The target is a STAS domain-containing protein from Nonomuraea, and the sequence shown may be just one domain of it.

Target sequence: MLRVTVRRDRSAVVVALKGELDLHTQPLAEDAFAQVLTETAPHPSGVIADLSELTFCDSTGLSALISARHRLAADGRPLVLAGVHDRVTQVLSLTGLDRVFGCYATVAEAASALDQDG

Starting nanobody (VHH): QVQLQESGGGLVQPGGSLRLSCAASGRTSRIIIASWFRQAPGKEREFVAVALLGSGYPFYADSVQGRFTVSRDDAKNTVYLQMNSLKPEDTAVYYCAILAMDPGYKEYLYWGQGTQVTVSS

This is the structural model for those sequences.
Amino acid sequence: MLRVTVRRDRSAVVVALKGELDLHTQPLAEDAFAQVLTETAPHPSGVIADLSELTFCDSTGLSALISARHRLAADGRPLVLAGVHDRVTQVLSLTGLDRVFGCYATVAEAASALDQDG
Amino acid sequence: QVQLQESGGGLVQPGGSLRLSCAASGRTSRIIIASWFRQAPGKEREFVAVALLGSGYPFYADSVQGRFTVSRDDAKNTVYLQMNSLKPEDTAVYYCAILAMDPGYKEYLYWGQGTQVTVSS
């Protein structure tokens, strides 16, 4: 199924998605991103969706990520992707969604990019 | 399966407008993601716009932001690209790409055959 964890890495918040992101599991991801928006702790520089352990993502999963990006952008926080591989890379490229997200090979690279952009 | 039919291209003067259509026919399928790409002669294919069913939040390439609008008509299973304030550099073959899910939850990526847009005096 899907396991979602939320943690800080430097000034960014990492939302790690492990398993399958689809119609049945997307509420778990949406809840995690909504929780980031309601945090009263120091405002993060951005949010990283760590997809390195994501084994499946369909179009409803991609839609959830785009909706989260929209909500986070309205709150002044970018959403970037880390650890994109295999089928997810293919779908992002063929749909043009790789132009919508900043994509990084690792969480560390994504976190560094967000720190420099502030 | 879903079949795509693009239309609406043509010759237009700079500053003019065109509306491209991408109609999906065949089995009942839920269009989740619809994208527009374009390819000018001698150049690589480039992203233009993307729309998601249900989210209502499209995204545009910087070069077309504010001039192009993507929309859809779910009753007709059709996606549109409204192109305003056209410039000679918009001249290209425009392609529709659709990521759709059938009732059995299988996903398919479909490409249209392209429609020519020419912007010249």

The site is largely helical, running through target residues S59 to H70 and V91 to V100, with L23, H24, D58 and G96 contributed by loops. Both chains are numbered sequentially, without an antibody numbering scheme.

All structures and binding changes here come from computer prediction rather than laboratory measurement. Each variant adds a mutation to the reference, the best design so far, and is compared with it. The starting nanobody is the first reference.

What does L109I do in the binder's CDR3? It is predicted to be neutral, so the reference stays. Both leucine and isoleucine rest against target L94. The two are equally large and similarly hydrophobic, and moving the branch point seems to matter little here.

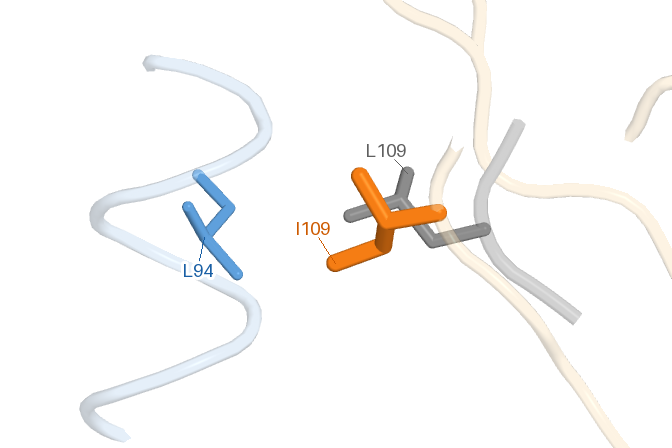
L109I beside target L94, with the old side chain in gray, the new one in orange and target residues in blue. The close-ups each come from a single predicted structure, whose polar contacts are dashed; the description keeps to bonds found in a majority of the models.

How does Y105F, also in CDR3, fare? Predicted binding is essentially unchanged, and tyrosine is kept. Y105 only grazes target L23, while phenylalanine has no consistent contact with the target. The hydroxyl that distinguishes them probably contributes little.

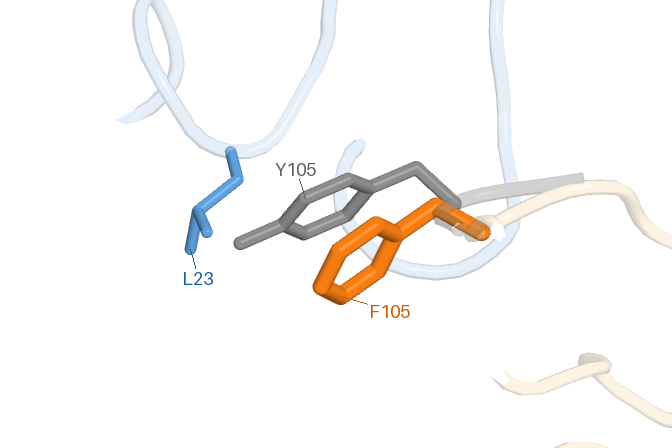
Y105F shown with target L23.

What happens with Y57Q in CDR2? The mutation is predicted to destabilize the complex and is dropped. The binder's tyrosine lies against target H70, but the glutamine variant cannot be placed reliably. A flexible, polar side chain may be a poor partner for the face of the histidine ring.

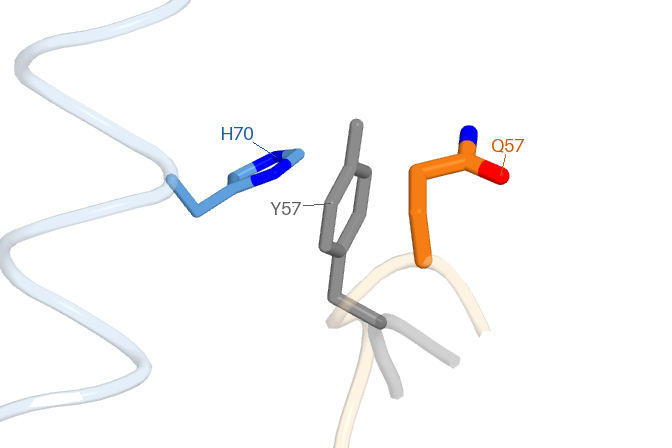
Y57Q shown with target H70.

And Y57N, with a shorter amide? Predicted binding is weaker than the reference's, so tyrosine stays. Again no dependable binding arrangement emerges. Like glutamine, asparagine presumably offers too little nonpolar surface to replace the contact with target H70.

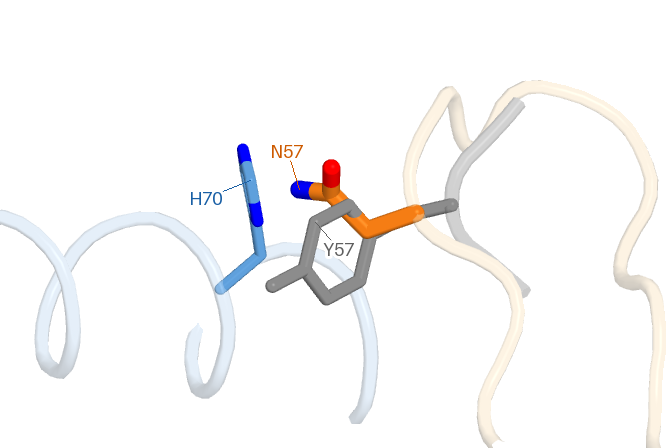
Y57N laid onto the reference's pose, with target H70.

What if Y57G removes the side chain altogether? This is predicted to be deleterious and is not kept. The variant's placement is uncertain, so any explanation is tentative. Glycine leaves nothing to lean on target H70 and may also loosen the CDR2 backbone.

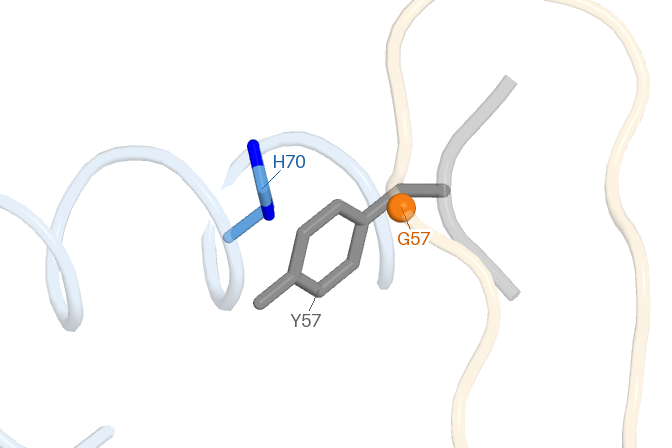
Y57G shown with target H70.

What is the effect of L53V in CDR2? It makes no appreciable difference to predicted binding, and the reference is unchanged. Neither leucine nor the smaller valine keeps a contact with the target, which probably explains the tolerance.

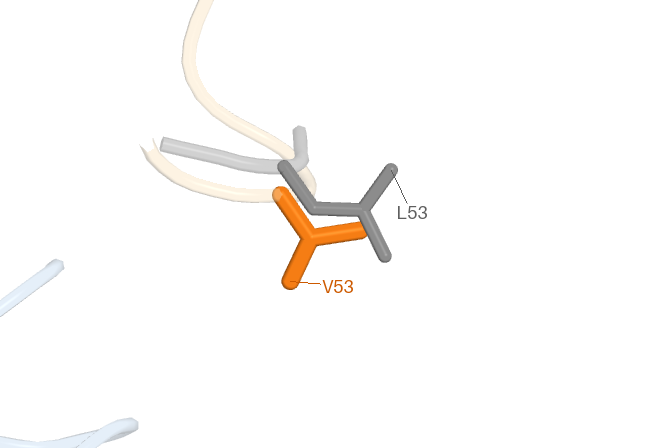
L53V, with no target residue near enough to be drawn.

How does the complex respond to E107T in CDR3? Predicted binding weakens, and glutamate is retained. E107 sits against target D58 and S59 and hydrogen-bonds to both the backbone and side chain of S59, although it is close to the like charge of D58. The threonine variant has no reliable placement. Removing the charge may relieve repulsion, but a lone hydroxyl probably cannot replace the carboxylate's hydrogen bonds.

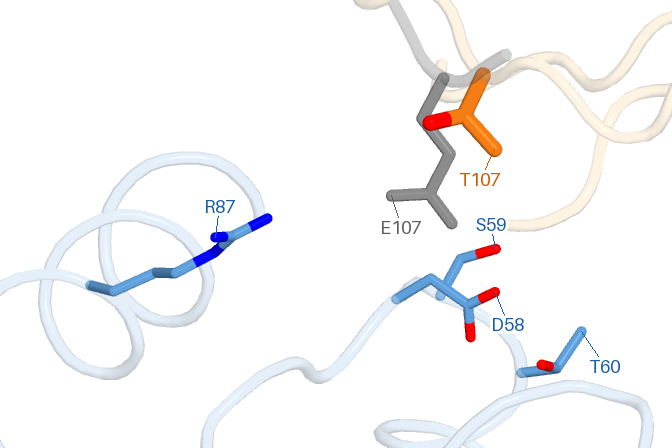
E107T shown with target D58, S59, T60 and R87.

What does S35M do at the end of CDR1? It is predicted to destabilize the complex severely and is discarded. The binder's small serine hydrogen-bonds to the backbone of target T95, whereas the methionine variant finds no trustworthy fit. Methionine cannot donate that bond and is likely too bulky for so close an approach.

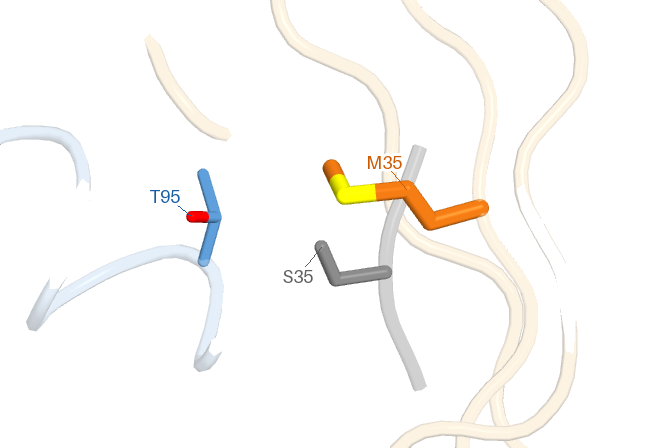
S35M shown with target T95.

What about L53I in CDR2? It is predicted to be neutral, leaving leucine in place. Isoleucine, like leucine and valine, forms no lasting contact with the target. This position appears indifferent to modest changes in hydrophobic shape.

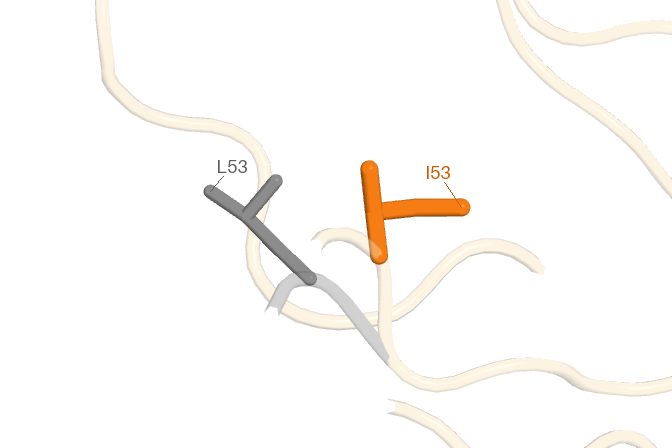
L53I, with no target residue within drawing range.

How does I33T in CDR1 compare with the reference? Predicted binding is much weaker, so isoleucine stays. I33 nestles against target T95, and the threonine variant cannot be positioned with confidence. Threonine keeps the branching but is smaller and polar, which suggests that this spot, near target L62 and L97, depends on hydrophobic bulk.

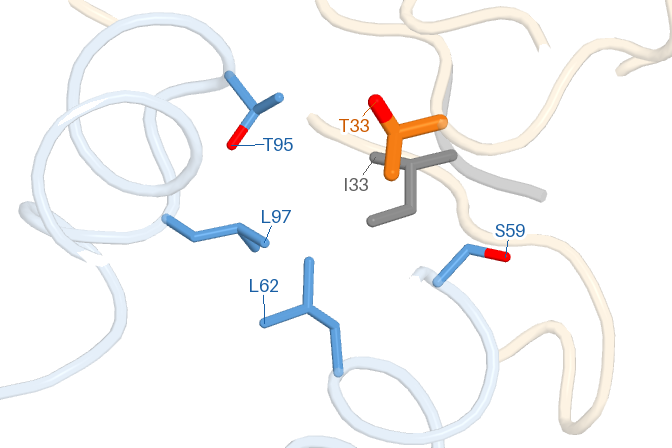
I33T shown with target S59, L62, T95 and L97.

What follows from L109F in CDR3? The mutation is predicted to be beneficial, and this variant becomes the reference. Phenylalanine contacts target L94 just as leucine does, so no new partner accounts for the gain. Its broad, flat ring may simply cover that hydrophobic side chain better.

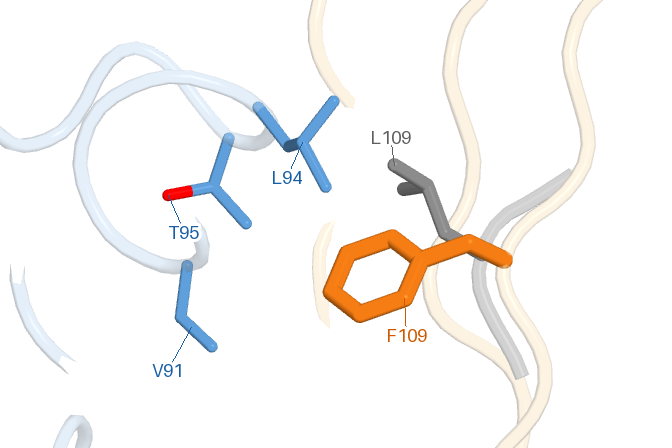
L109F shown with target V91, L94 and T95.

What does F109D do at the same position? It is predicted to be strongly deleterious, and phenylalanine remains. Where the ring lies against target L94, the aspartate variant yields no credible arrangement. Burying a charge against a leucine would cost favorable interactions with water and give little packing in return.

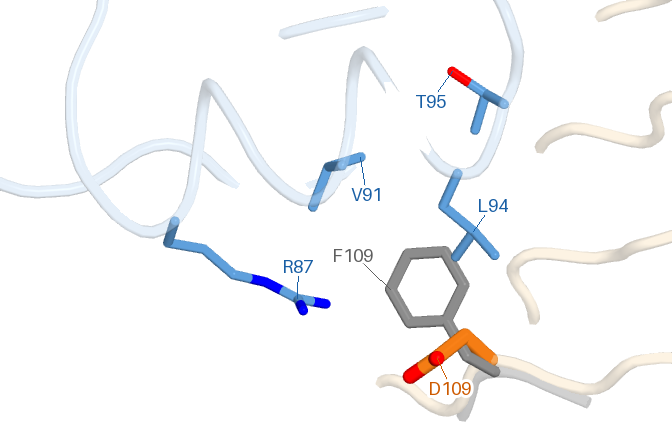
F109D shown with target R87, V91, L94 and T95.

How does S35E in CDR1 turn out? Predicted binding falls sharply, and serine is kept. The variant has no dependable placement to compare with serine's hydrogen bond to the target T95 backbone. Glutamate is charged and normally cannot donate such a bond. Since uncharged methionine also fares badly, lack of room is a plausible shared cause.

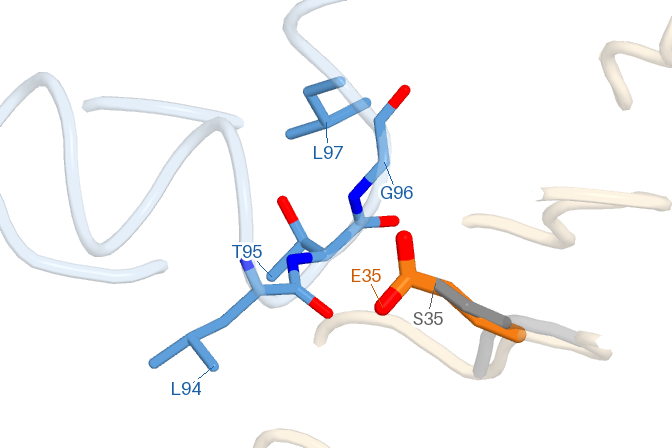
S35E laid onto the reference's pose, with target L94, T95, G96 and L97.

What happens when Y57P puts proline into CDR2? Predicted binding stays about level, so the reference keeps tyrosine. Proline rests against target H70 as tyrosine does, so an aromatic ring is evidently not essential. Proline's nonpolar ring may supply what glutamine, asparagine and glycine lack, though those variants were built on an earlier reference.

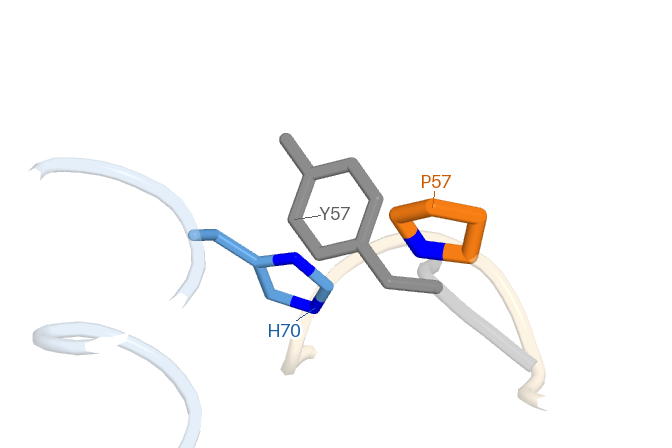
Y57P shown with target H70.

What is the result of L52A in CDR2? It is predicted to stabilize the complex and is carried forward alongside L109F. Leucine touches target S63 and I66, while alanine reaches only S63. Elsewhere, however, binder L99 gains contact with target T95, and binder M101 with target D58 and T60. Trimming the side chain may let the nanobody settle closer, bringing CDR3 onto the target.

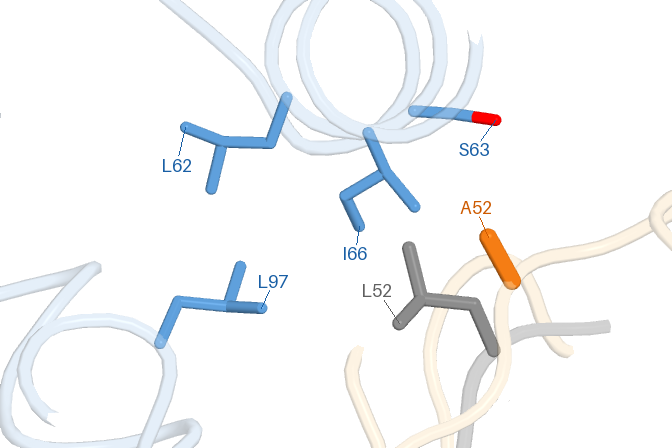
L52A shown with target L62, S63, I66 and L97.

How does I32N in CDR1 perform? It is predicted to be neutral and is not adopted. Asparagine keeps isoleucine's contact with target S59 and adds a hydrogen bond to it, but binder L99 loses its contact with target T95. The gain and loss may offset each other, so a new hydrogen bond need not improve predicted binding.

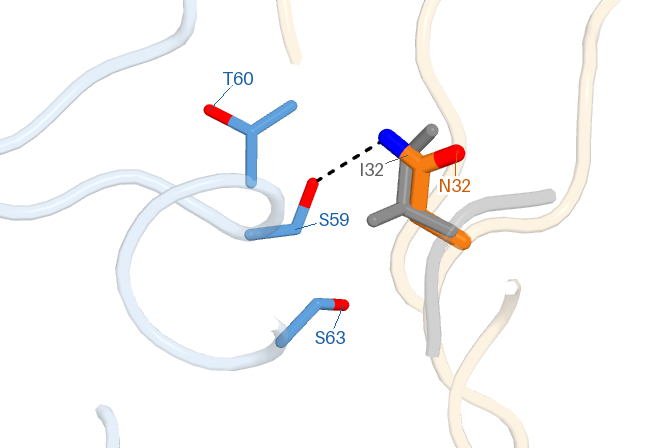
I32N shown with target S59, T60 and S63.

What does shortening the CDR3 acid with E107D do? Predicted binding is stronger, making this variant the new reference. Aspartate preserves the contacts with target D58 and S59, including the hydrogen bonds to the S59 backbone and side chain. Glutamate's close approach to the negative charge of D58 disappears. So do a salt bridge that it makes with target R87 in the outgoing reference and a contact between binder I33 and target S59. Reduced repulsion plausibly outweighs these losses, and aspartate, unlike threonine, still offers a carboxylate to S59.

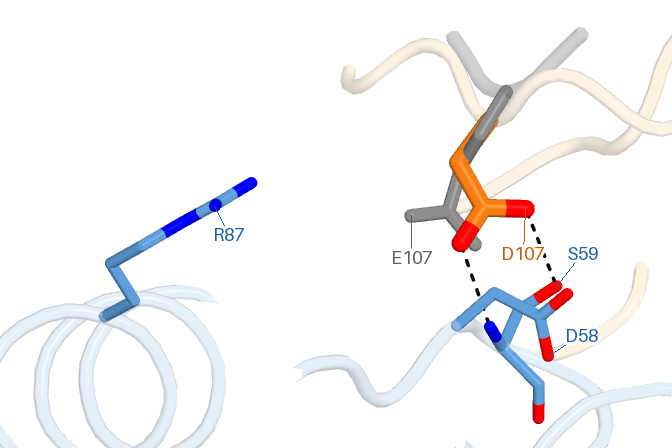
E107D shown with target D58, S59 and R87.

What comes of F109W in CDR3? It is predicted to destabilize the complex greatly, so phenylalanine stays. Tryptophan touches target T95 as well as L94, but binder L99 loses T95, and binder M101 and D107 both lose contact with target D58. The larger ring seems to overfill the space and displace the rest of CDR3.

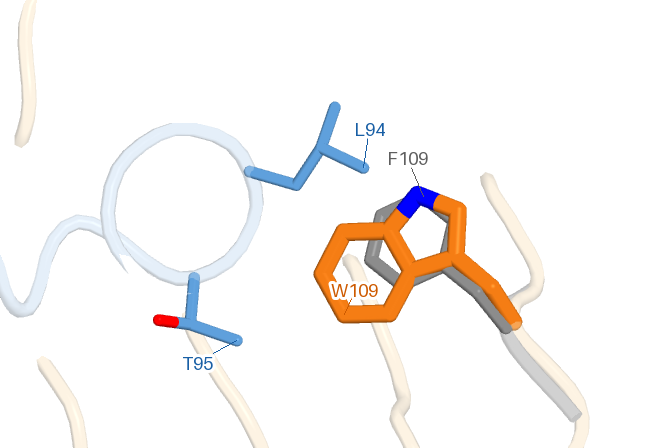
F109W shown with target L94 and T95.

How does Y57I in CDR2 fare? Predicted binding hardly moves, and tyrosine is retained. Isoleucine only brushes target H70, so close packing there cannot be the whole explanation for this position's preferences. The tolerated residues all carry substantial nonpolar surface, which may matter more than their exact shape.

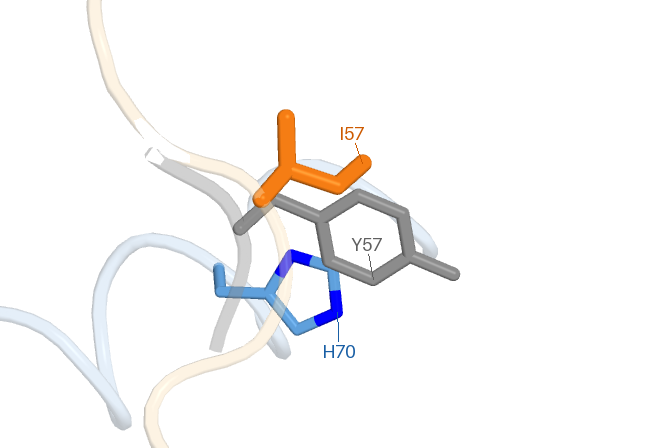
Y57I shown with target H70.

The best design overall carries L52A, E107D and L109F. Its predicted binding is much stronger than the starting nanobody's, although the modelled interface is only moderately certain.

Final sequence: QVQLQESGGGLVQPGGSLRLSCAASGRTSRIIIASWFRQAPGKEREFVAVAALGSGYPFYADSVQGRFTVSRDDAKNTVYLQMNSLKPEDTAVYYCAILAMDPGYKDYFYWGQGTQVTVSS

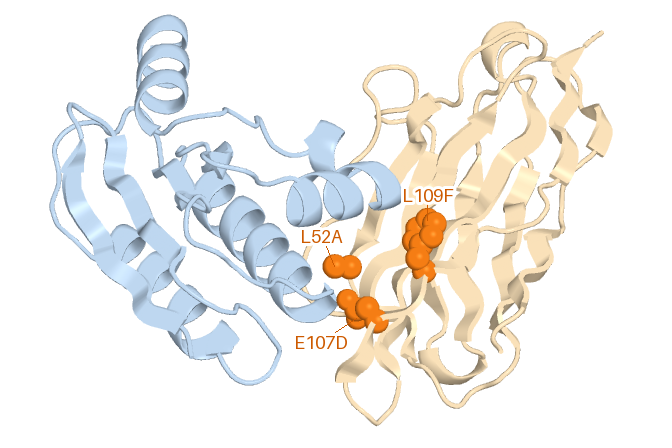
The whole final complex, with the target in pale blue, the binder in pale orange and the side chains that differ from the start as orange spheres.

What does this target want from a binder? Around target L94 to L97, the predictions favor closely fitted, mostly hydrophobic side chains. Binder I33 meets target L62 and T95, and binder F109 covers target L94, where phenylalanine is preferred to leucine. Binder S35 supplies a small hydrogen-bond donor for the target T95 backbone. Threonine at binder position 33, methionine or glutamate at 35, and aspartate or tryptophan at 109 are best avoided. Binder F37, F47, V50 and F59 extend the interface across target I66, R69, T95 to L97, R99 and V100, but none is varied here.

Around target D58 and S59, the predictions favor a short acid at binder position 107, which keeps the hydrogen bonds to S59 without crowding the charge of D58. Beside target S63, they favor a small residue at binder position 52, apparently helping binder L99 and M101 reach the target. Opposite target H70, binder position 57 accepts tyrosine, proline or isoleucine, while amides and glycine are disfavored. Binder positions 32, 53 and 105 tolerate the substitutions tried, with no predicted gain.